Q: An arginine stands out on one strand of the target, a charged residue among mostly hydrophobic neighbours. The target is an NAD-dependent epimerase/dehydratase domain-containing protein from unclassified Flavobacteriaceae, possibly just one domain of it, and the binder is a nanobody.

The target sequence is: MSIPTVIVRLGGLIGKDRNPIYHLQKKIIKNPNGKINFIHKDDAVNGISTLVTNKEVNGLFNLVSPDHPTRKSYYNYVSKKYNLKDPKFENGEKIVRIINGEKITRVTKFNYSVDNLLI

The starting nanobody is: QVQLVESGGGLVQTGGSLRLSCAASGRIDSILTMGWFRQAPGKEREFVSSIITISDYTFYANSVKGRFTISRDNAKNTVYLQMNSLKAEDTAVYYCAASSRVRIYGGMGDYPAYWGQGTQVTVSS

Predicted complex (target, then binder):
Amino acid sequence: MSIPTVIVRLGGLIGKDRNPIYHLQKKIIKNPNGKINFIHKDDAVNGISTLVTNKEVNGLFNLVSPDHPTRKSYYNYVSKKYNLKDPKFENGEKIVRIINGEKITRVTKFNYSVDNLLI
Amino acid sequence: QVQLVESGGGLVQTGGSLRLSCAASGRIDSILTMGWFRQAPGKEREFVSSIITISDYTFYANSVKGRFTISRDNAKNTVYLQMNSLKAEDTAVYYCAASSRVRIYGGMGDYPAYWGQGTQVTVSS
């Protein structure tokens, strides 16, 4: 009567065709000193595959890149990378919240391949 | 904010086939698992099958393995359950379900999920 439960929470999903910057183009971006908690699609897919094939693990996993740039640094970078309008920021509360994605790397052979979000 | 609409249920003879569809609408960009549950009269709702939307891994209850196949279309807004070699014990209301979490090896019953209204499948001998 075991409940076969591996539940994965993904960080904000990014990839070639997906980035929050596209929804933020005409907005003022709040909390520029806040931290990014994203996961690249390649790492999300590979991490899920690792968990599916590793029958000995269970429980809740966070799949979140170990790289946590500030919102300002990240959105300035990807705006330039994708030839988009430079973002505008406004100050907000300075609340830093990093989501730890290390569990999967400690209990499986998985490693994040996109571990620098500013490349 | 996600709506799920099932279709394809009906009356079929033992050994027959049916294909269920579940169309998702609304804020669907965060949906990472979709699947099917069923509830027969007087029984608890039980897991049937699920698919992870970003990787297309599929999972099946033991009672349906080899007979049922879950799939998704290219638009990624609709999932299907192809039910072959139907038996009387497959008679149930079939519910589409969706979750914003990736769920491996399991149903969605213990966590918040979106549910459809259900579609009746009746298998007669």

How do they meet?

A: All structures and binding effects here are computed predictions, with no laboratory measurement behind them. Numbering is sequential along each chain, not by an antibody scheme. The arginine is the target's R9. The binder's CDR3 runs along that strand, V102 and I104 pairing backbones with the target's V8 and V6. CDR2 lies against a target helix bearing I48, S49 and V52, and CDR1 reaches the target's L10. Each trial alters the template, meaning the best design so far.

Q: Is predicted binding lower or higher after I104M?

A: Lower. The binder's isoleucine nestles against the target's V6, L51 and V52. Methionine keeps those contacts and the backbone pairing, and also reaches I48. Extra reach evidently isn't enough, perhaps because a flexible, unbranched side chain supports the strand less well.

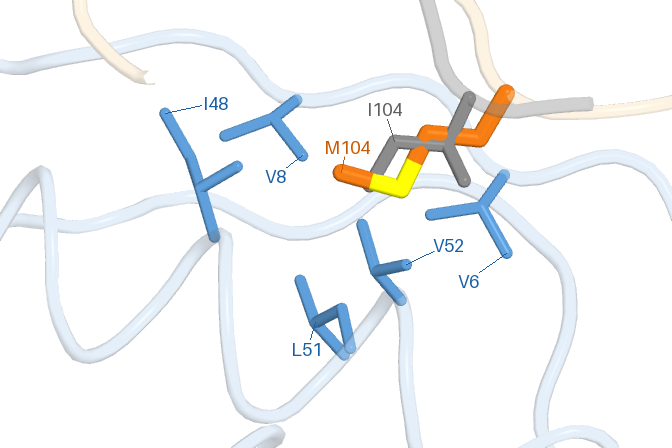
I104M beside the target's V6, I48, L51 and V52, with the old side chain gray, the new one orange and target residues blue. In every panel, a dashed line is a polar contact in that particular model; the text counts only contacts that most of the models share.

Q: Is I104L bad news for binding?

A: Yes, predicted binding suffers. Leucine meets the same target residues, but the binder's V102 loses touch with the target's I48. Leucine branches one carbon farther from the backbone than isoleucine, so shape may matter as well as hydrophobicity.

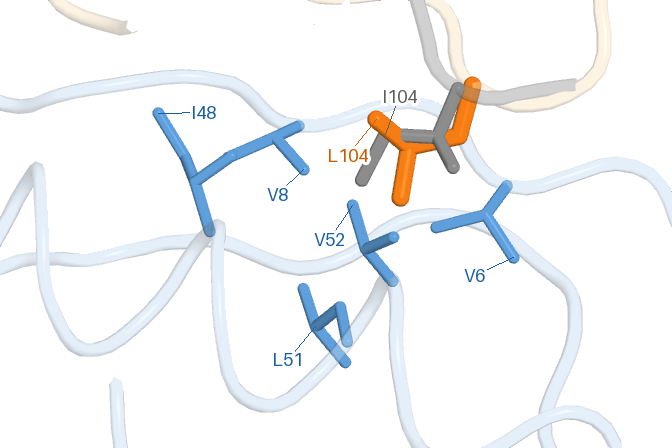
I104L with the target's V6, V8, I48, L51 and V52.

Q: Is the I104S variant a weaker or stronger partner?

A: Weaker, the prediction suggests. Serine retains the pairing and adds a hydrogen bond to the backbone of the target's V6, but gives up the hydrophobic contacts. New contacts from the binder's Y57 and Y105, to the target's T53 and I3, apparently don't compensate.

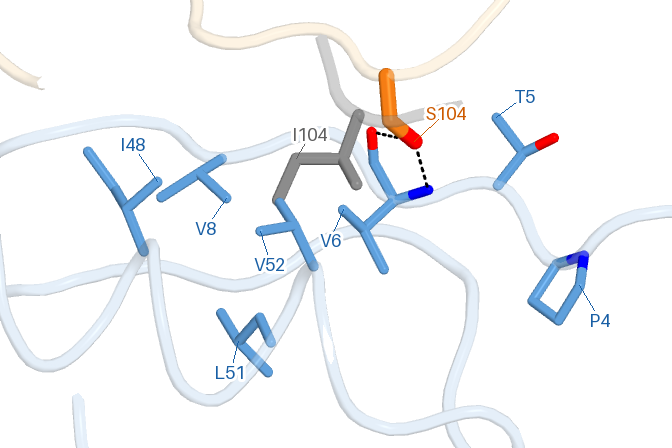
I104S among target residues including V6, L51 and V52.

Q: What consequence does R103V have?

A: Predicted binding becomes stronger, and this is the new template. The CDR3 arginine rests against the target's I7, whereas valine only grazes T5 and V6, so contacts don't explain the gain. Valine is beta-branched, forking right next to the backbone, which may favor the strand shape needed between the paired residues 102 and 104.

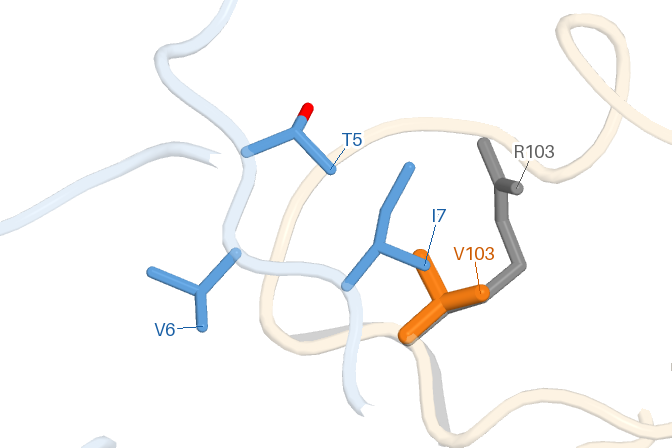
R103V beside the target's T5, V6 and I7.

Q: Does Y105Q improve affinity?

A: No, predicted affinity is steady. In this template the CDR3 tyrosine leans on the target's I3, and glutamine does likewise, so that contact seems not to need a ring. The template keeps tyrosine.

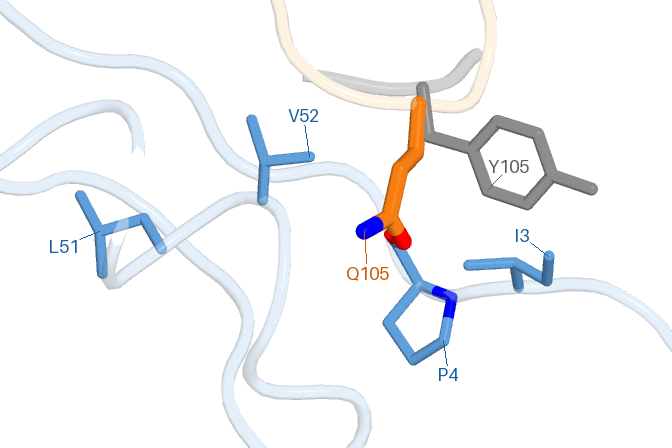
Y105Q with the target's I3, P4, L51 and V52.

Q: Is binding lower or higher after I52V+Y105E?

A: Lower, by prediction. Shortening the binder's I52 in CDR2 loosens its contact with the target's I48, while glutamate at 105 leaves the target's I3 and just brushes P4. Either could be responsible, and this trial cannot separate them.

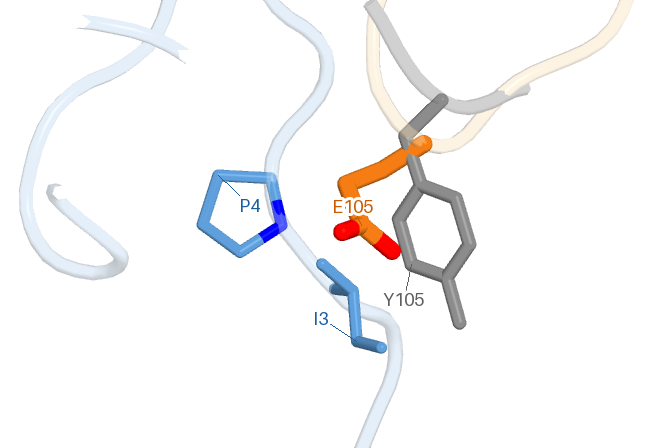
Y105E near the target's I3 and P4.

Q: Is Y105M bad news?

A: No, it's predicted to be neutral. Methionine preserves the contact with the target's I3, and its backbone gains a hydrogen bond to T5. That brings no clear benefit, so the template stands.

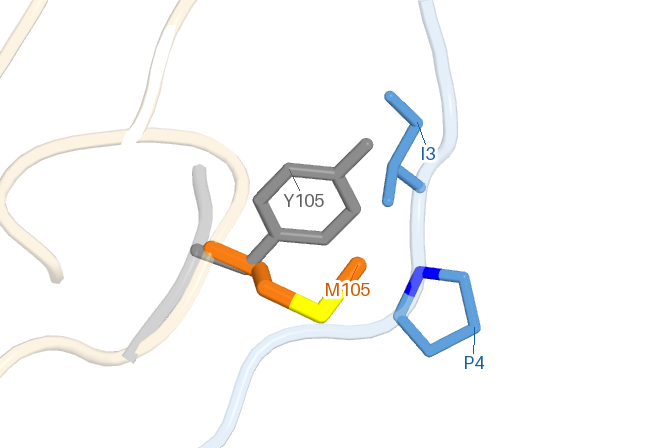
Y105M near the target's I3 and P4.

Q: Does D29G make a weaker or stronger partner?

A: Neither, as modelled. The CDR1 aspartate has only glancing contact with the target's R18, and glycine offers that arginine a backbone hydrogen bond. The acidic side chain appears to contribute little, but removing it earns no place in the template.

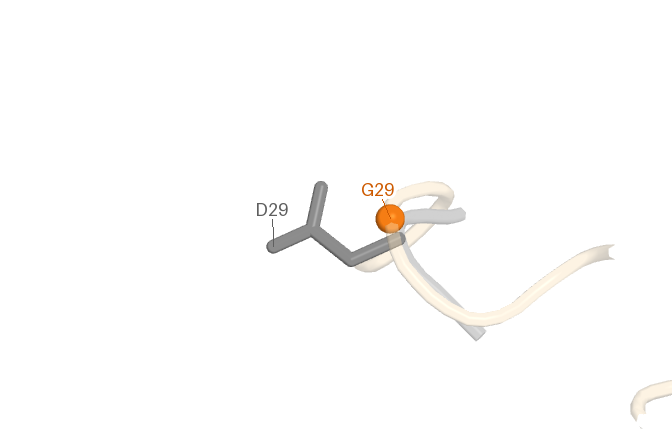
D29G, with no target residue near enough to be drawn.

Q: What does Y57E do to binding?

A: Predicted binding becomes weaker. This CDR2 tyrosine covers I48, S49 and V52 on the target's helix and hydrogen-bonds to S49. Glutamate hardly reaches any of them, and a charged group is probably a poor match for that largely hydrophobic surface.

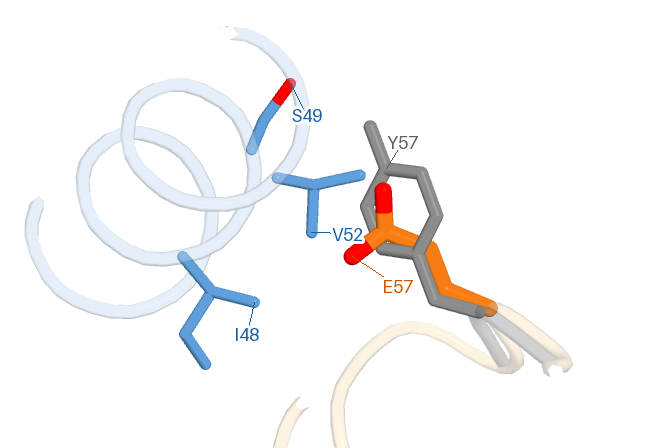
Y57E facing the target's I48, S49 and V52.

Q: Does R101E+Y105R improve affinity?

A: No, computed affinity holds steady, and the template stays. In CDR3, glutamate at 101 turns a like-charge encounter with the target's R9 into a salt bridge. Arginine at 105 touches the target's I3 and K55 and hydrogen-bonds to the backbones of P4, L51 and V57. Meanwhile the binder's Y111 loses the target's I7. Gains and losses may cancel, or exposed polar bonds may be worth little when they must compete with water.

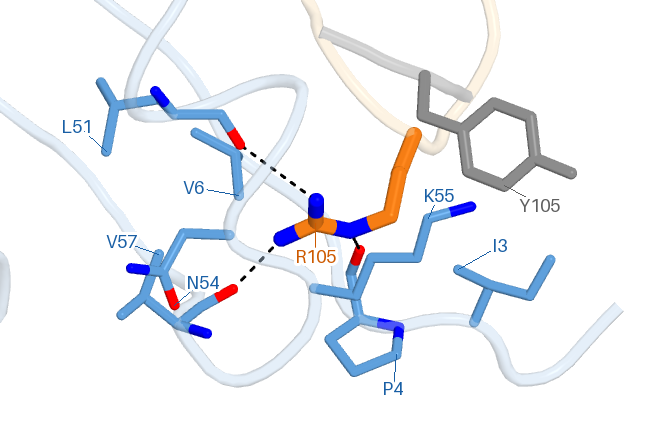
Y105R among target residues including I3, P4, L51, K55 and V57.

Q: Is predicted binding lower or higher after Y57M?

A: Lower. Methionine still meets the target's I48 and S49, but loses V52 and the hydrogen bond, and the binder's I104 slips away from the target's L51. A slender hydrophobic chain seems unable to replace the broad ring.

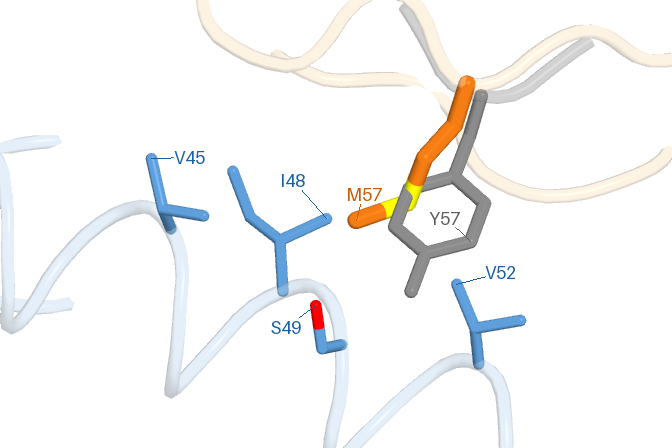
Y57M beside the target's V45, I48, S49 and V52.

Q: Is L32Y bad news?

A: No, good news: predicted binding rises, and Y32 joins the template. Leucine in CDR1 touches the target's L10, while tyrosine spans both L10 and L13, plausibly burying more hydrophobic surface. Elsewhere, the binder's D29 gains a backbone hydrogen bond to the target's R18, and Y105 settles against the target's V52 and K55.

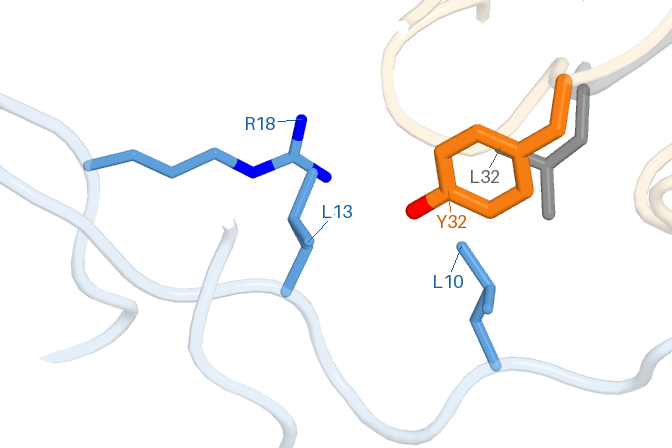
L32Y with the target's L10, L13 and R18.

Q: Is the I104T variant a weaker or stronger partner?

A: Apparently neither, in the prediction, so isoleucine stays. Like serine, threonine keeps the pairing and hydrogen-bonds to the backbone of the target's V6 while losing the hydrophobic contacts. The binder's Y57 and Y105 also lose some contact with the helix, and F59 gains some. Threonine shares isoleucine's beta-branching, which methionine, leucine and serine lack. That may be the important feature, although those three belong to an earlier template.

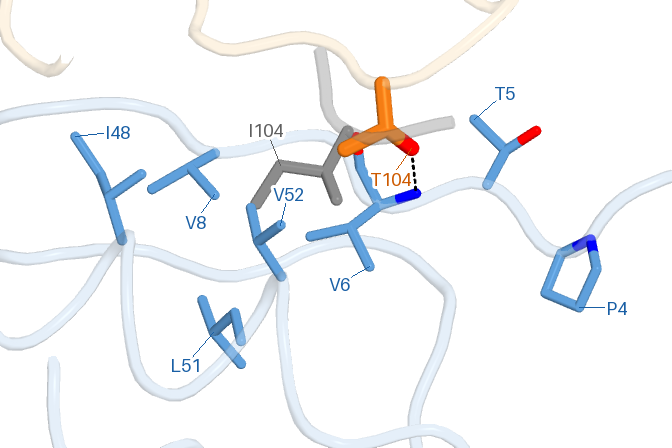
I104T among target residues including V6, L51 and V52.

Q: What consequence does S30E+G106D have?

A: None to speak of; predicted binding is unchanged, as is the template. Position 30 in CDR1 only skims the target's R18 with either side chain, forming no salt bridge. Position 106 in CDR3 remains at the fringe near the target's T5. The binder's Y105 loses its side-chain contacts with the target's V52 and K55 at no evident net cost.

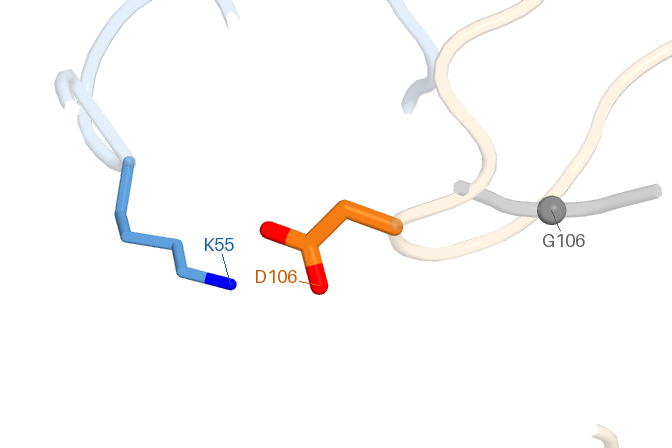
G106D near the target's K55, with the old binder laid onto the new pose.

Q: Does Y57F improve affinity?

A: No, expected affinity is steady, and tyrosine remains. Phenylalanine covers the target's I48, S49 and V52 without the hydrogen bond to S49. Alongside the glutamate and methionine results, this suggests that the ring matters and the hydroxyl is dispensable.

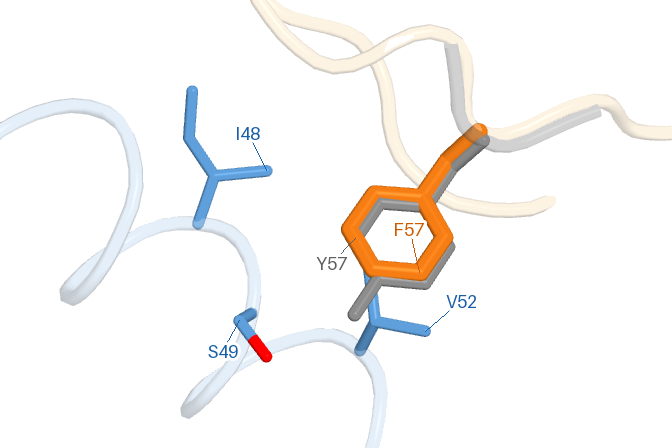
Y57F against the target's I48, S49 and V52.

Q: Is binding lower or higher after I52T?

A: Neither; the prediction is essentially the same, and the template stands. Threonine loses the target's I48, while the binder's I54 picks up the target's V45 and Y105 drifts from V52 and K55. This tolerance casts some suspicion on the glutamate in I52V+Y105E, though neither of those substitutions appears alone.

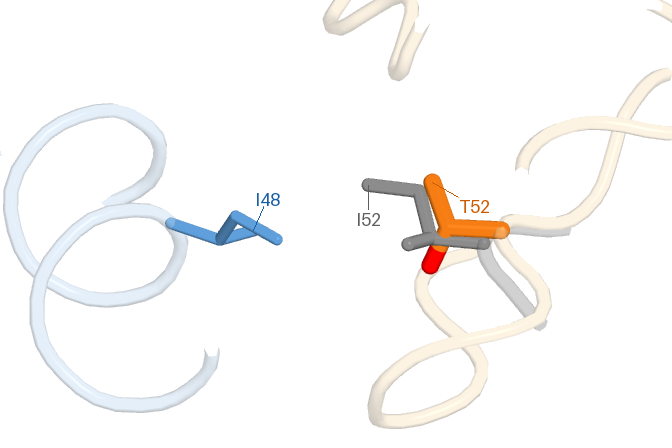
I52T beside the target's I48.

Q: Is V102F+G106V bad news?

A: Yes, predicted binding suffers greatly. Phenylalanine keeps valine's backbone pairing and its contacts with the target's V8, L10 and I48, while valine at 106 only grazes the target's P4. But the binder's R101 and V103, both on the target's I7 in this template, lose that contact, and Y105 loses its hydrogen bond to the backbone of the target's V52. CDR2 gains some helix contact. The bulky ring may displace the strand, or replacing glycine may strain the loop; the blame cannot be assigned.

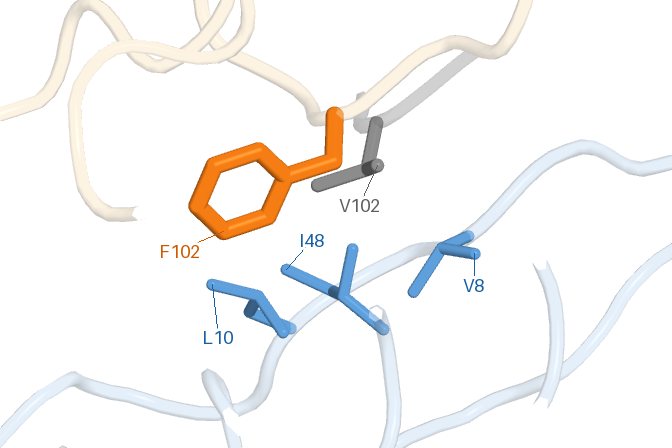
V102F with the target's V8, L10 and I48.

Q: Does Y105R+M108F make a weaker or stronger partner?

A: Stronger, it appears from the prediction, and both enter the template. Tyrosine at 105 touches the target's I3, V52 and K55. Arginine instead lies against V6, pairs backbones with it, and hydrogen-bonds to N58 and the backbone of V57. Position 108 in CDR3 makes no lasting target contact either way, but the binder's Y111 gains the target's L60. Phenylalanine might reshape the loop. Since Y105R is neutral alongside R101E in an earlier template, neither substitution can take sole credit.

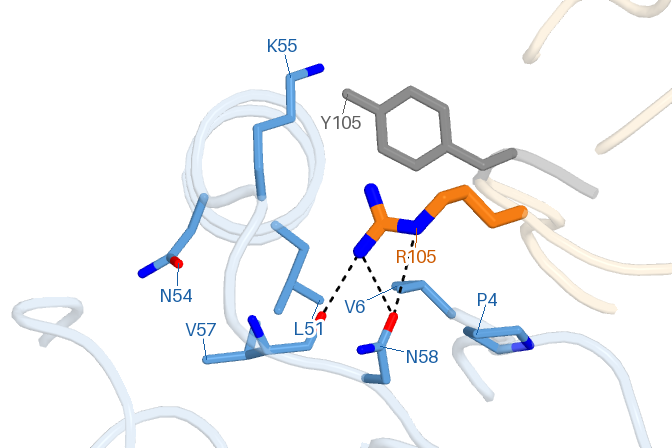
Y105R among target residues including V6, V57 and N58.

Q: Which design is best overall?

A: The one carrying L32Y+R103V+Y105R+M108F. It is predicted to bind far better than the start, with a confidently modelled interface.

Its sequence is: QVQLVESGGGLVQTGGSLRLSCAASGRIDSIYTMGWFRQAPGKEREFVSSIITISDYTFYANSVKGRFTISRDNAKNTVYLQMNSLKAEDTAVYYCAASSRVVIRGGFGDYPAYWGQGTQVTVSS

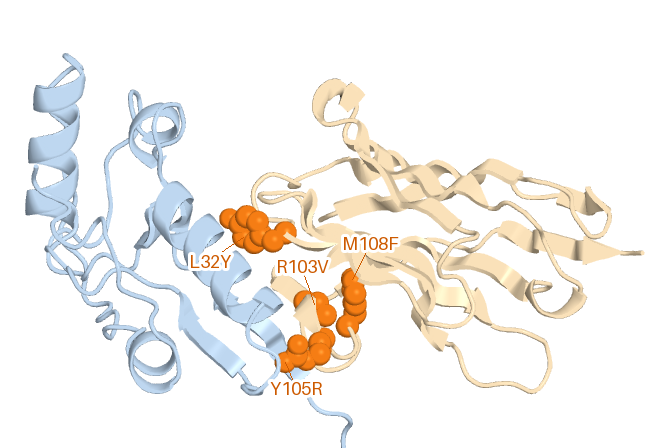
The final complex, with the target pale blue, the binder pale orange and side chains that differ from the start as orange spheres.

Q: What does this target want from a binder?

A: The predictions favor a CDR3 strand paired with the target's V6 and V8, with beta-branched side chains along it: valine retained at 102, valine at 103, and isoleucine or threonine at 104. On either side they favor aromatic rings, tyrosine at 32 over the target's L10 and L13, and tyrosine or phenylalanine at 57 over its I48, S49 and V52. Position 105 tolerates several side chains, with arginine favored in combination with phenylalanine at 108.

They argue against methionine, leucine or serine at 104, glutamate or methionine at 57, and the combinations I52V+Y105E and especially V102F+G106V. Acidic side chains near the target's R9 or R18 bring no net gain in the combinations tried. Strand shape and coverage of hydrophobic surface appear to count for more here than matching charges.